User: The target is a DUF4351 domain-containing protein from Neisseriaceae: MNSAEGQEALESMVGQMLAAKLKQLGAPEEVVNRTVSSLSFDDIRKCLSLTEADLKKAFAKILLA

The starting antibody Fv, with heavy (HC) and light (LC) chains each numbered sequentially, is: VH: EVQLQESGPGLVQPSQSLSITCTVSGFSDPFYNAHWVRQSPGKGLEWLGVIKTLDILYYNAAFISRLSISKDNSKSQVFFKMNSLQTNDTAIYFCVRKPIGEELHAYWGQGTLVTVSA VL: DVLMTQTPLSLPVSLGDQASISCRSSQTLLNSKGEILLEWYLQKPGQSPKLLIYKASNRYSGVPDRFSGSGSGTDFTLKISRVEAADLGVYYCFQTFSTESTFGGGTKLEIK

Modelled complex:
């Protein structure tokens, strides 16, 4: 496995972690998947460092749209 | 047809704050990144910052201490605020919306001229 | 941040000429998915910039096929095979690889 393949695998794993958090907030799977696919690796890491209250507030803007 | 419109004050005095509203018509999908860009006399395009999905924010380091970007909970508006303006902040300010998808789209407003003069 | 250096600053041409504009980045713009996060824009006098090329080589919808983008790593080129009057203006490269996006300094395409 080269470093690009290892990085892509890491990015997929971190994306799955955010998806799980968003699903726990009660969102439909389609919305969760679309949200996560819209984010870069750096974006996802930033989201995972948020409090759950802050993440919920930001995600509500997408659900209400 | 997707259209973006910047609404700003035109004339600002030194040390005052700048607020610009970007309104989009013809597009309502919440999955987009919104960038702010300016162009001053004798300079090219200068990227100022972006607000992404989940309100993720990145700013140009030179502006981070005085710049904030936000989205309205009502769809189709993005806000730009910059504090402590000086005369060298005179520029045309653009909003740029990039919907998220396989083909990249970049919709630019017409720009709004902001003049900083005593 | 990623520095974007464009050359030349000004490119005088005759209509019908081929034009070649260079953009160099201070670091790779290639992501782990193999995508090159470089865009090209044209700003005509009195207008907002318009997207020409994304991901280094993909023409945006409606852009004539006389525009082509190429490059890898840190060296990128925009070519115009037969310059028309409508192509005159300032060309900018733009990177979105970093969290802080940056424009190149611009290249003015103008008549000799």
């Amino acid at each position: 496995m080269n470093s690009a393949e290892g990085q892509e695998a890491l990015e997929s794993m971190v994306g799955q972690m955010l998806a799980a958090k968003l699903k726990q907030l009660g969102a439909p799977e389609e919305v969760v998947n679309r949200t996560v696919s819209s984010l870069s690796f750096d974006d996802i890491r930033k989201c995972l460092s948020l409090t759950e209250a802050d993440l919920k507030k930001a995600f509500a803007k997408i659900l209400l749209a | 047809e997707v259209q973006l419109q910047e609404s700003g004050p035109g004339l600002v005095q030194p040390s005052q704050s700048l607020s610009i509203t970007c309104t989009v018509s013809g597009f309502s999908d919440p999955f987009y990144n919104a960038h702010w860009v300016r162009q001053s006399p004798g300079k090219g395009l200068e990227w100022l910052g972006v607000i992404k999905t989940l309100d993720i924010l990145y700013y140009n380091a030179a502006f981070i201490s005085r710049l904030s970007i936000s989205k309205d909970n009502s769809k189709s508006q993005v806000f730009f605020k910059m504090n402590s303006l000086q005369t060298n902040d005179t520029a045309i300010y653009f909003c740029v919306r990039k919907p998220i998808g396989e083909e990249l789209h970049a919709y630019w407003g017409q720009g709004t001229l902001v003049t900083v003069s005593a | 941040d990623v520095l974007m250096t464009q050359t030349p600053l000004s490119l005088p041409v005759s209509l019908g000429d081929q034009a070649s504009i260079s953009c160099r980045s201070s670091q790779t713009l290639l992501n782990s998915k193999g995508e090159i996060l470089l865009e090209w824009y044209l700003q005509k006098p009195g207008q907002s910039p318009k997207l020409l090329i994304y991901k280094a080589s993909n023409r945006y919808s409606g852009v004539p096929d006389r525009f082509s983008g190429s490059g890898s790593g840190t060296d990128f080129t925009l070519k115009i095979s037969r310059v028309e009057a409508a192509d005159l203006g300032v060309y900018y490269c733009f990177q979105t690889f970093s969290t802080e996006s940056t424009f190149g300094g611009g290249t003015k395409l103008e008549i000799k």

Model: None of these binders has been made or tested; all structures and binding effects are predictions.

User: HC Leu54 packs against target Thr35, Cys47, Ala58, Phe59 and Ile62. Does changing leucine 54 to threonine preserve the hold?

Model: No, the predicted hold is far weaker, with no reliable pose. Threonine is probably too short and polar for this largely hydrophobic pocket.

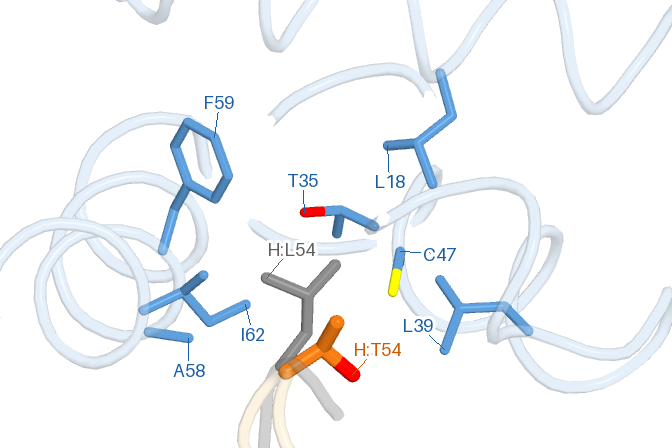
HC leucine 54 to threonine, overlaid on the baseline pose near target Cys47, Phe59 and Ile62 (old side chain gray, new orange, target blue). The close-ups each come from a single predicted structure, whose polar contacts are dashed; the description keeps to bonds found in a majority of the models.

User: HC Leu57's backbone hydrogen-bonds to target Lys46, while HC Tyr58 packs on Lys46 and hydrogen-bonds to target Asp43. Where does changing leucine 57 to glutamine and tyrosine 58 to glutamate leave us?

Model: Far behind the baseline in predicted binding, without a dependable pose. Glutamate may repel Asp43, though either change could be responsible.

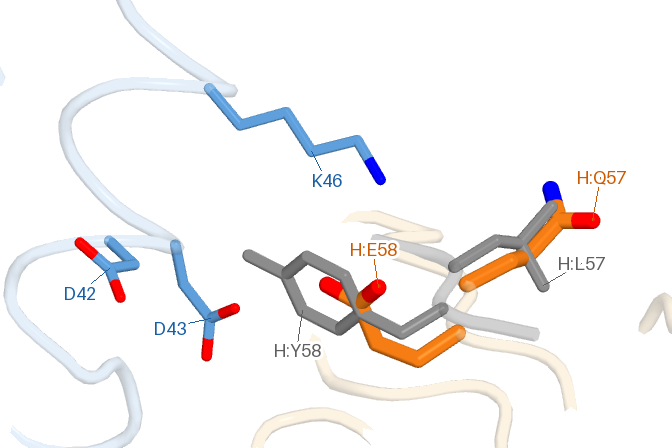
HC leucine 57 to glutamine and tyrosine 58 to glutamate, near target Asp43 and Lys46.

User: HC Asp29 forms a salt bridge with target Arg34. Should I expect a boost from aspartate 29 to asparagine, with pocket-filling HC leucine 54 to phenylalanine?

Model: No, expect a steep decline; the placement becomes uncertain. Lost charge, a crowded pocket or both could explain it.

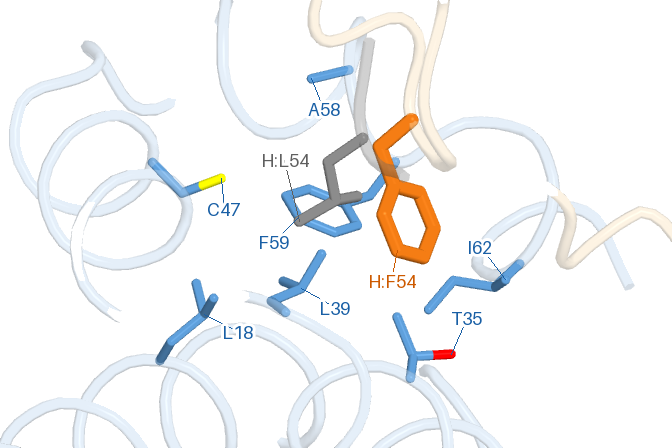
HC leucine 54 to phenylalanine, near target Thr35, Phe59 and Ile62.

User: HC Ile56 touches target Leu39, Asp43 and Cys47. Is binding lower or higher after isoleucine 56 to glycine?

Model: Much lower, by prediction, and no clear pose emerges. Glycine offers no side chain for packing and may loosen the loop.

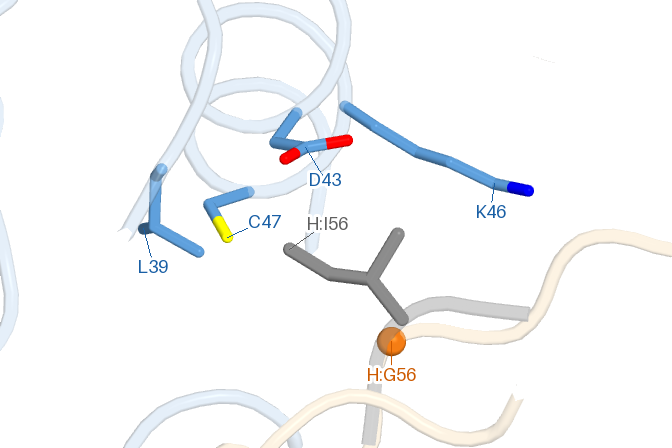
HC isoleucine 56 to glycine, overlaid on the baseline pose near target Leu39, Asp43 and Cys47.

User: LC Ser32 hydrogen-bonds to target Glu11, and LC Thr99 touches target Asp42. Would binding suffer with serine 32 to threonine and threonine 99 to glutamate?

Model: Yes, predicted binding suffers. LC Thr32 touches target Gln7 instead of bonding to Glu11. LC Glu99 hydrogen-bonds to target Ser40 but sits near the like-charged Asp42 and Asp43. Either the lost bond or repulsion may be responsible.

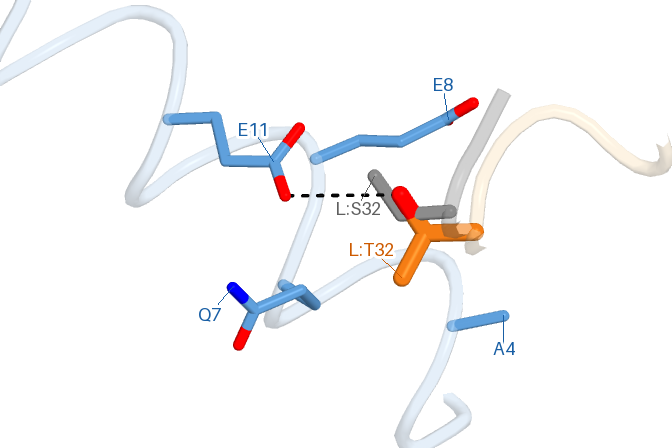
LC serine 32 to threonine, near target Gln7 and Glu11.

User: Back at HC Ile56, beside target Leu39, Asp43 and Cys47, does an isoleucine 56 to arginine mutant hold on as well?

Model: No, its modelled hold is much poorer, with no trustworthy pose. Despite the nearby acid, arginine may be too long, or repelled by target Lys46.

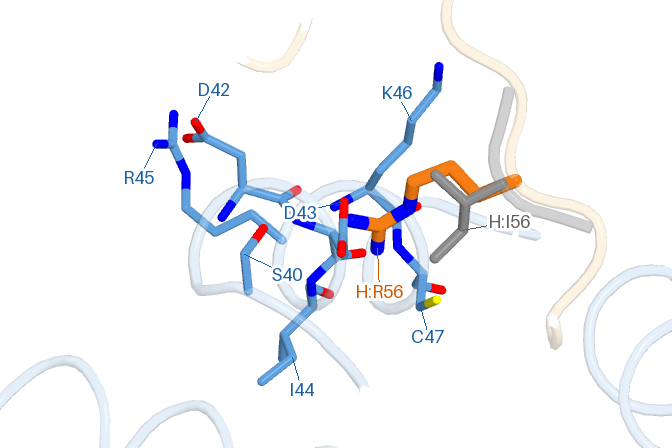
HC isoleucine 56 to arginine, overlaid on the baseline pose near target Asp43, Lys46 and Cys47.

User: HC Phe31 packs against target Arg34, Thr35 and Ile62, and HC Tyr58 meets target Asp43 and Lys46. Where does phenylalanine 31 to glutamate with tyrosine 58 to arginine stand?

Model: Far behind the baseline, by prediction, and its position is unresolved. Complementary charges apparently cannot replace both rings, though the individual effects are unknown.

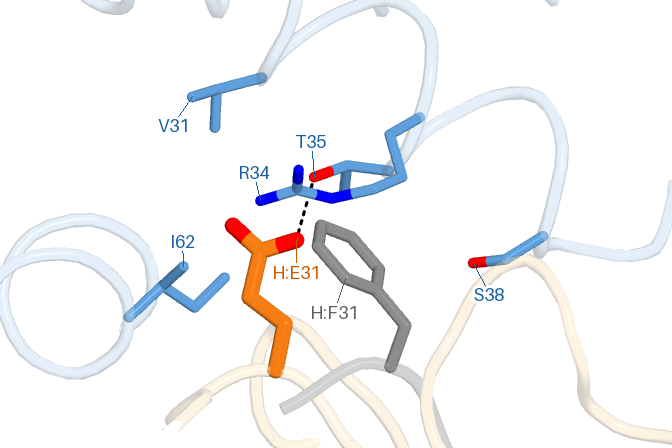
HC phenylalanine 31 to glutamate, near target Arg34, Thr35 and Ile62.

User: HC Pro30 rests against target Ile62 and Ala65. Should proline 30 to isoleucine boost binding?

Model: No, expect a decline. Isoleucine touches the same residues, so contacts don't explain it; proline's rigidity may help shape the loop.

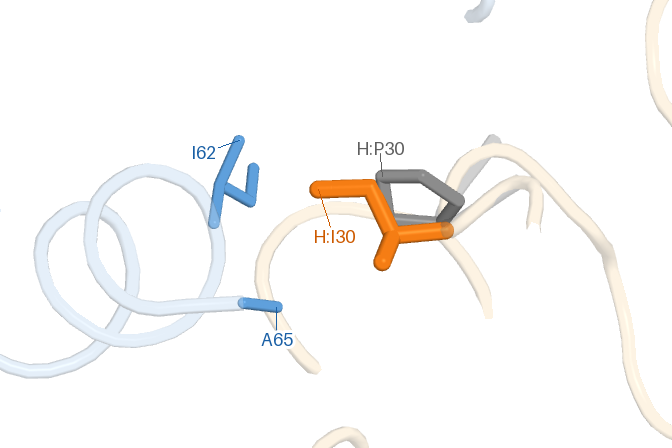
HC proline 30 to isoleucine, near target Ile62 and Ala65.

User: HC Thr53 hydrogen-bonds to target Ser38 and touches target Ile62. Is binding lower or higher after threonine 53 to isoleucine?

Model: Higher, as predicted, so this becomes the baseline. Isoleucine packs against target Thr35 and Leu39 instead, and that nonpolar contact seems to outweigh the lost hydrogen bond.

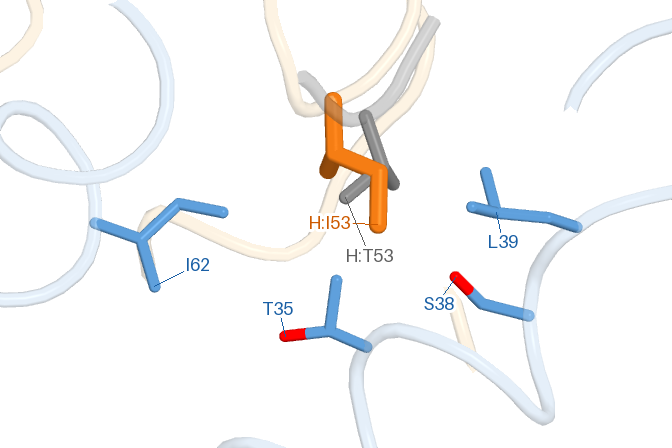
HC threonine 53 to isoleucine, near target Thr35, Ser38 and Leu39.

User: HC Phe31 lies against target Arg34, Thr35 and Ile62, while HC Leu104 has no consistent target contact. Would binding suffer with phenylalanine 31 to tyrosine and leucine 104 to tyrosine?

Model: No, predicted binding improves, and both changes join the baseline. HC Tyr31 keeps the packing and adds a hydrogen bond to Thr35; HC Tyr104 still lacks a lasting contact. The bond may help, but this pairing cannot assign credit.

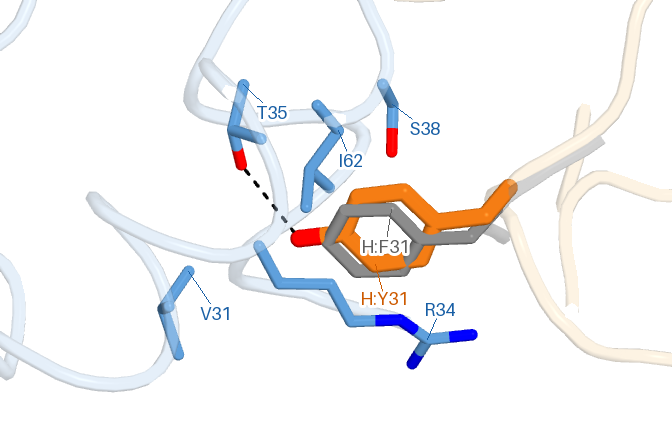
HC phenylalanine 31 to tyrosine, near target Arg34, Thr35 and Ile62.

User: Given that packing and hydrogen bond at HC Tyr31, does a tyrosine 31 to methionine mutant hold on as well?

Model: No, its computed hold is weaker. Methionine touches the same target residues but loses the Thr35 bond, and HC Leu54 leaves target Ala58. New hydrogen bonds, from HC Ile100 to target Arg34 and LC Lys33 to target Ser37, apparently don't compensate.

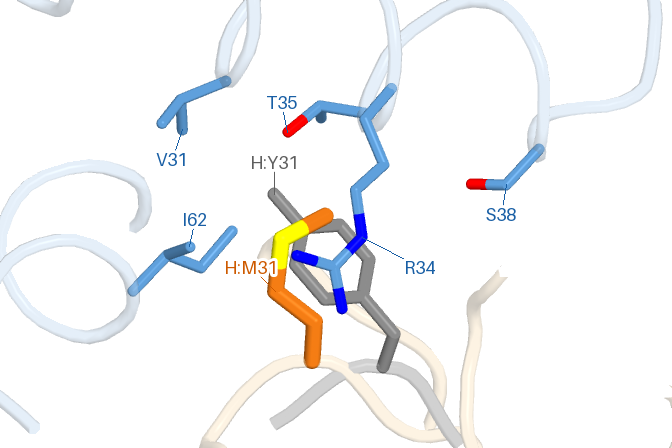
HC tyrosine 31 to methionine, near target Arg34, Thr35 and Ile62.

User: HC Ile56 now touches target Asp43 and Cys47. Where does isoleucine 56 to valine stand?

Model: Ahead in predicted binding, making it the new baseline. Valine touches only Asp43, so contacts don't explain the gain. Perhaps a compact, branched side chain fits best here.

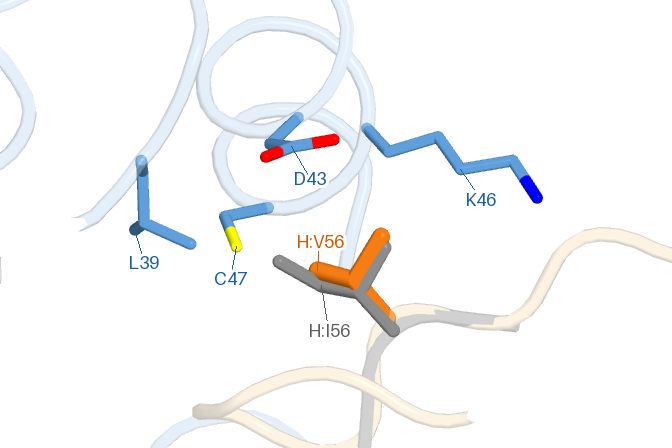
HC isoleucine 56 to valine, near target Asp43 and Cys47.

User: HC Lys52 packs against target Asp43 and forms a salt bridge with it. Should I expect a boost from lysine 52 to glutamine?

Model: No, expect a sharp drop, with no convincing pose. Neutral glutamine cannot form that salt bridge, which probably anchors the loop.

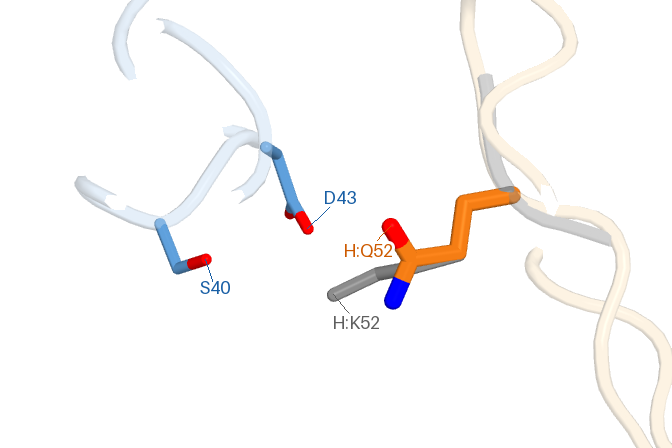
HC lysine 52 to glutamine, overlaid on the baseline pose near target Ser40 and Asp43.

User: HC Tyr31 now also hydrogen-bonds to target Val31's backbone, and HC Leu54 still fills its pocket. Is binding lower or higher after tyrosine 31 to leucine with leucine 54 to isoleucine?

Model: Far lower, by prediction, and the pose is doubtful. Leucine lacks tyrosine's ring and hydroxyl, and isoleucine's branching may misfit the pocket; either could matter.

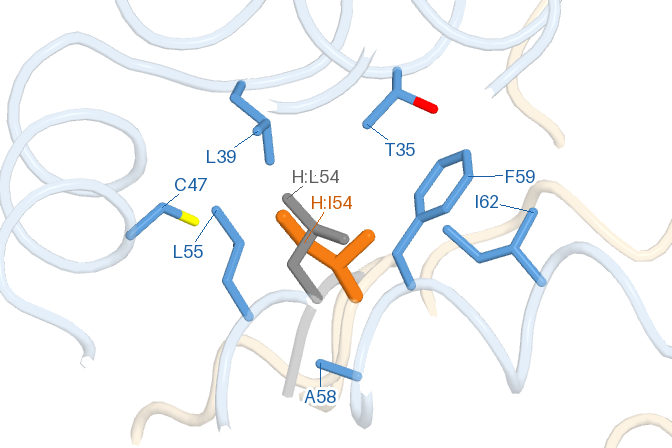
HC leucine 54 to isoleucine, near target Cys47, Phe59 and Ile62.

User: Returning to HC Lys52's salt bridge with target Asp43, would binding suffer with lysine 52 to arginine?

Model: Yes, predicted binding suffers badly, leaving no credible pose. Charge alone seems insufficient; lysine's slimmer tip may be needed too.

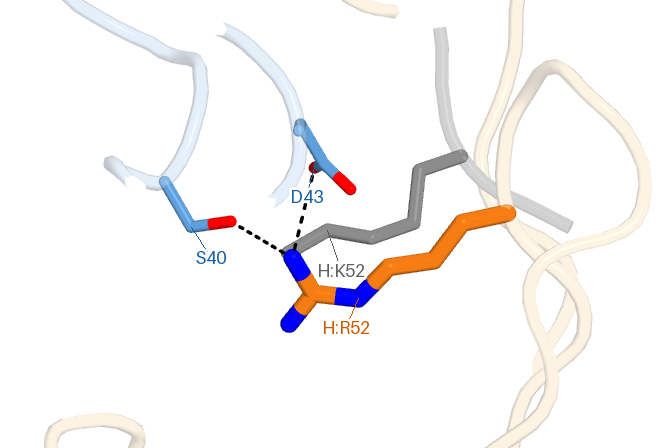
HC lysine 52 to arginine, near target Ser40 and Asp43.

User: HC Tyr31 bonds to target Val31 and Thr35 and packs against Arg34 and Ile62. Does a tyrosine 31 to asparagine mutant hold on as well?

Model: No, the expected hold is far weaker, and the placement unreliable. Asparagine can hydrogen-bond but probably lacks the reach and packing surface.

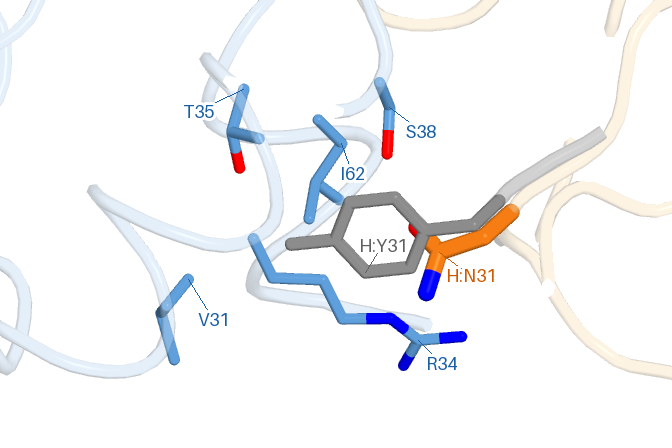
HC tyrosine 31 to asparagine, overlaid on the baseline pose near target Val31, Thr35 and Ile62.

User: HC Pro30 still touches target Ile62 and Ala65. Where does proline 30 to tryptophan stand?

Model: Far behind the baseline in predicted binding. Tryptophan finds no stable contact, and HC Asp29, Leu54 and Asn73 lose their links to target Arg34, Ala58 and Lys61, respectively. Its bulk probably shifts the antibody.

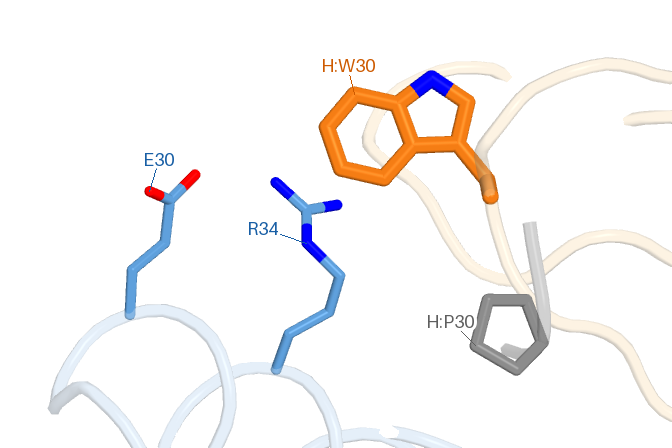
HC proline 30 to tryptophan, with the baseline overlaid on the mutant's pose near target Glu30 and Arg34.

User: Which design is best overall?

Model: The one carrying HC Tyr31, Ile53, Val56 and Tyr104. It is predicted to bind far better than the start, with a confidently modelled interface.

Its sequence is: VH: EVQLQESGPGLVQPSQSLSITCTVSGFSDPYYNAHWVRQSPGKGLEWLGVIKILDVLYYNAAFISRLSISKDNSKSQVFFKMNSLQTNDTAIYFCVRKPIGEEYHAYWGQGTLVTVSA VL: DVLMTQTPLSLPVSLGDQASISCRSSQTLLNSKGEILLEWYLQKPGQSPKLLIYKASNRYSGVPDRFSGSGSGTDFTLKISRVEAADLGVYYCFQTFSTESTFGGGTKLEIK

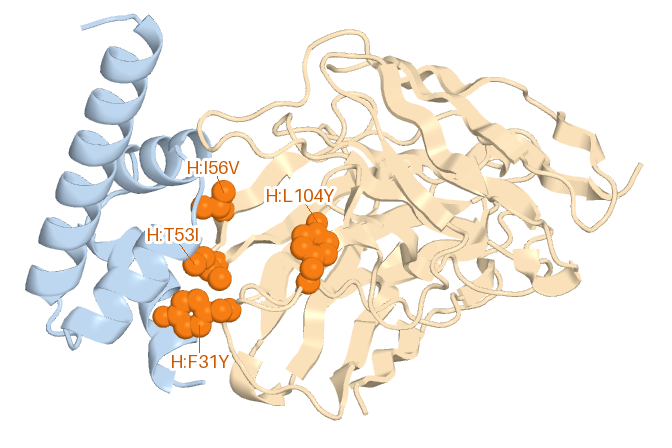
The final complex, target pale blue and binder pale orange, with changed side chains as orange spheres.

User: What does this target want from a binder?

Model: The predictions favor hydrophobic packing with a polar rim, supplied mostly by the first two HC loops. They favor HC Leu54 in the pocket around target Phe59 and Ile62, nonpolar HC Ile53 against target Thr35 and Leu39, compact HC Val56 and rigid HC Pro30. HC Tyr31 offers both a ring and a hydroxyl beside target Thr35, and target Asp43 prefers lysine specifically at HC 52.

The best model also retains salt bridges from HC Asp29 and Asp55 to target Arg34 and Lys61, and hydrogen bonds from HC Tyr58 and LC Ser32 to target Asp43 and Glu11, though no mutant isolates these.

On the HC, the predictions disfavor a small polar residue at 54, glycine or arginine at 56, bulk at 30 and losing the ring at 31. More tentatively, they discourage acidic side chains near target Asp42 and Asp43.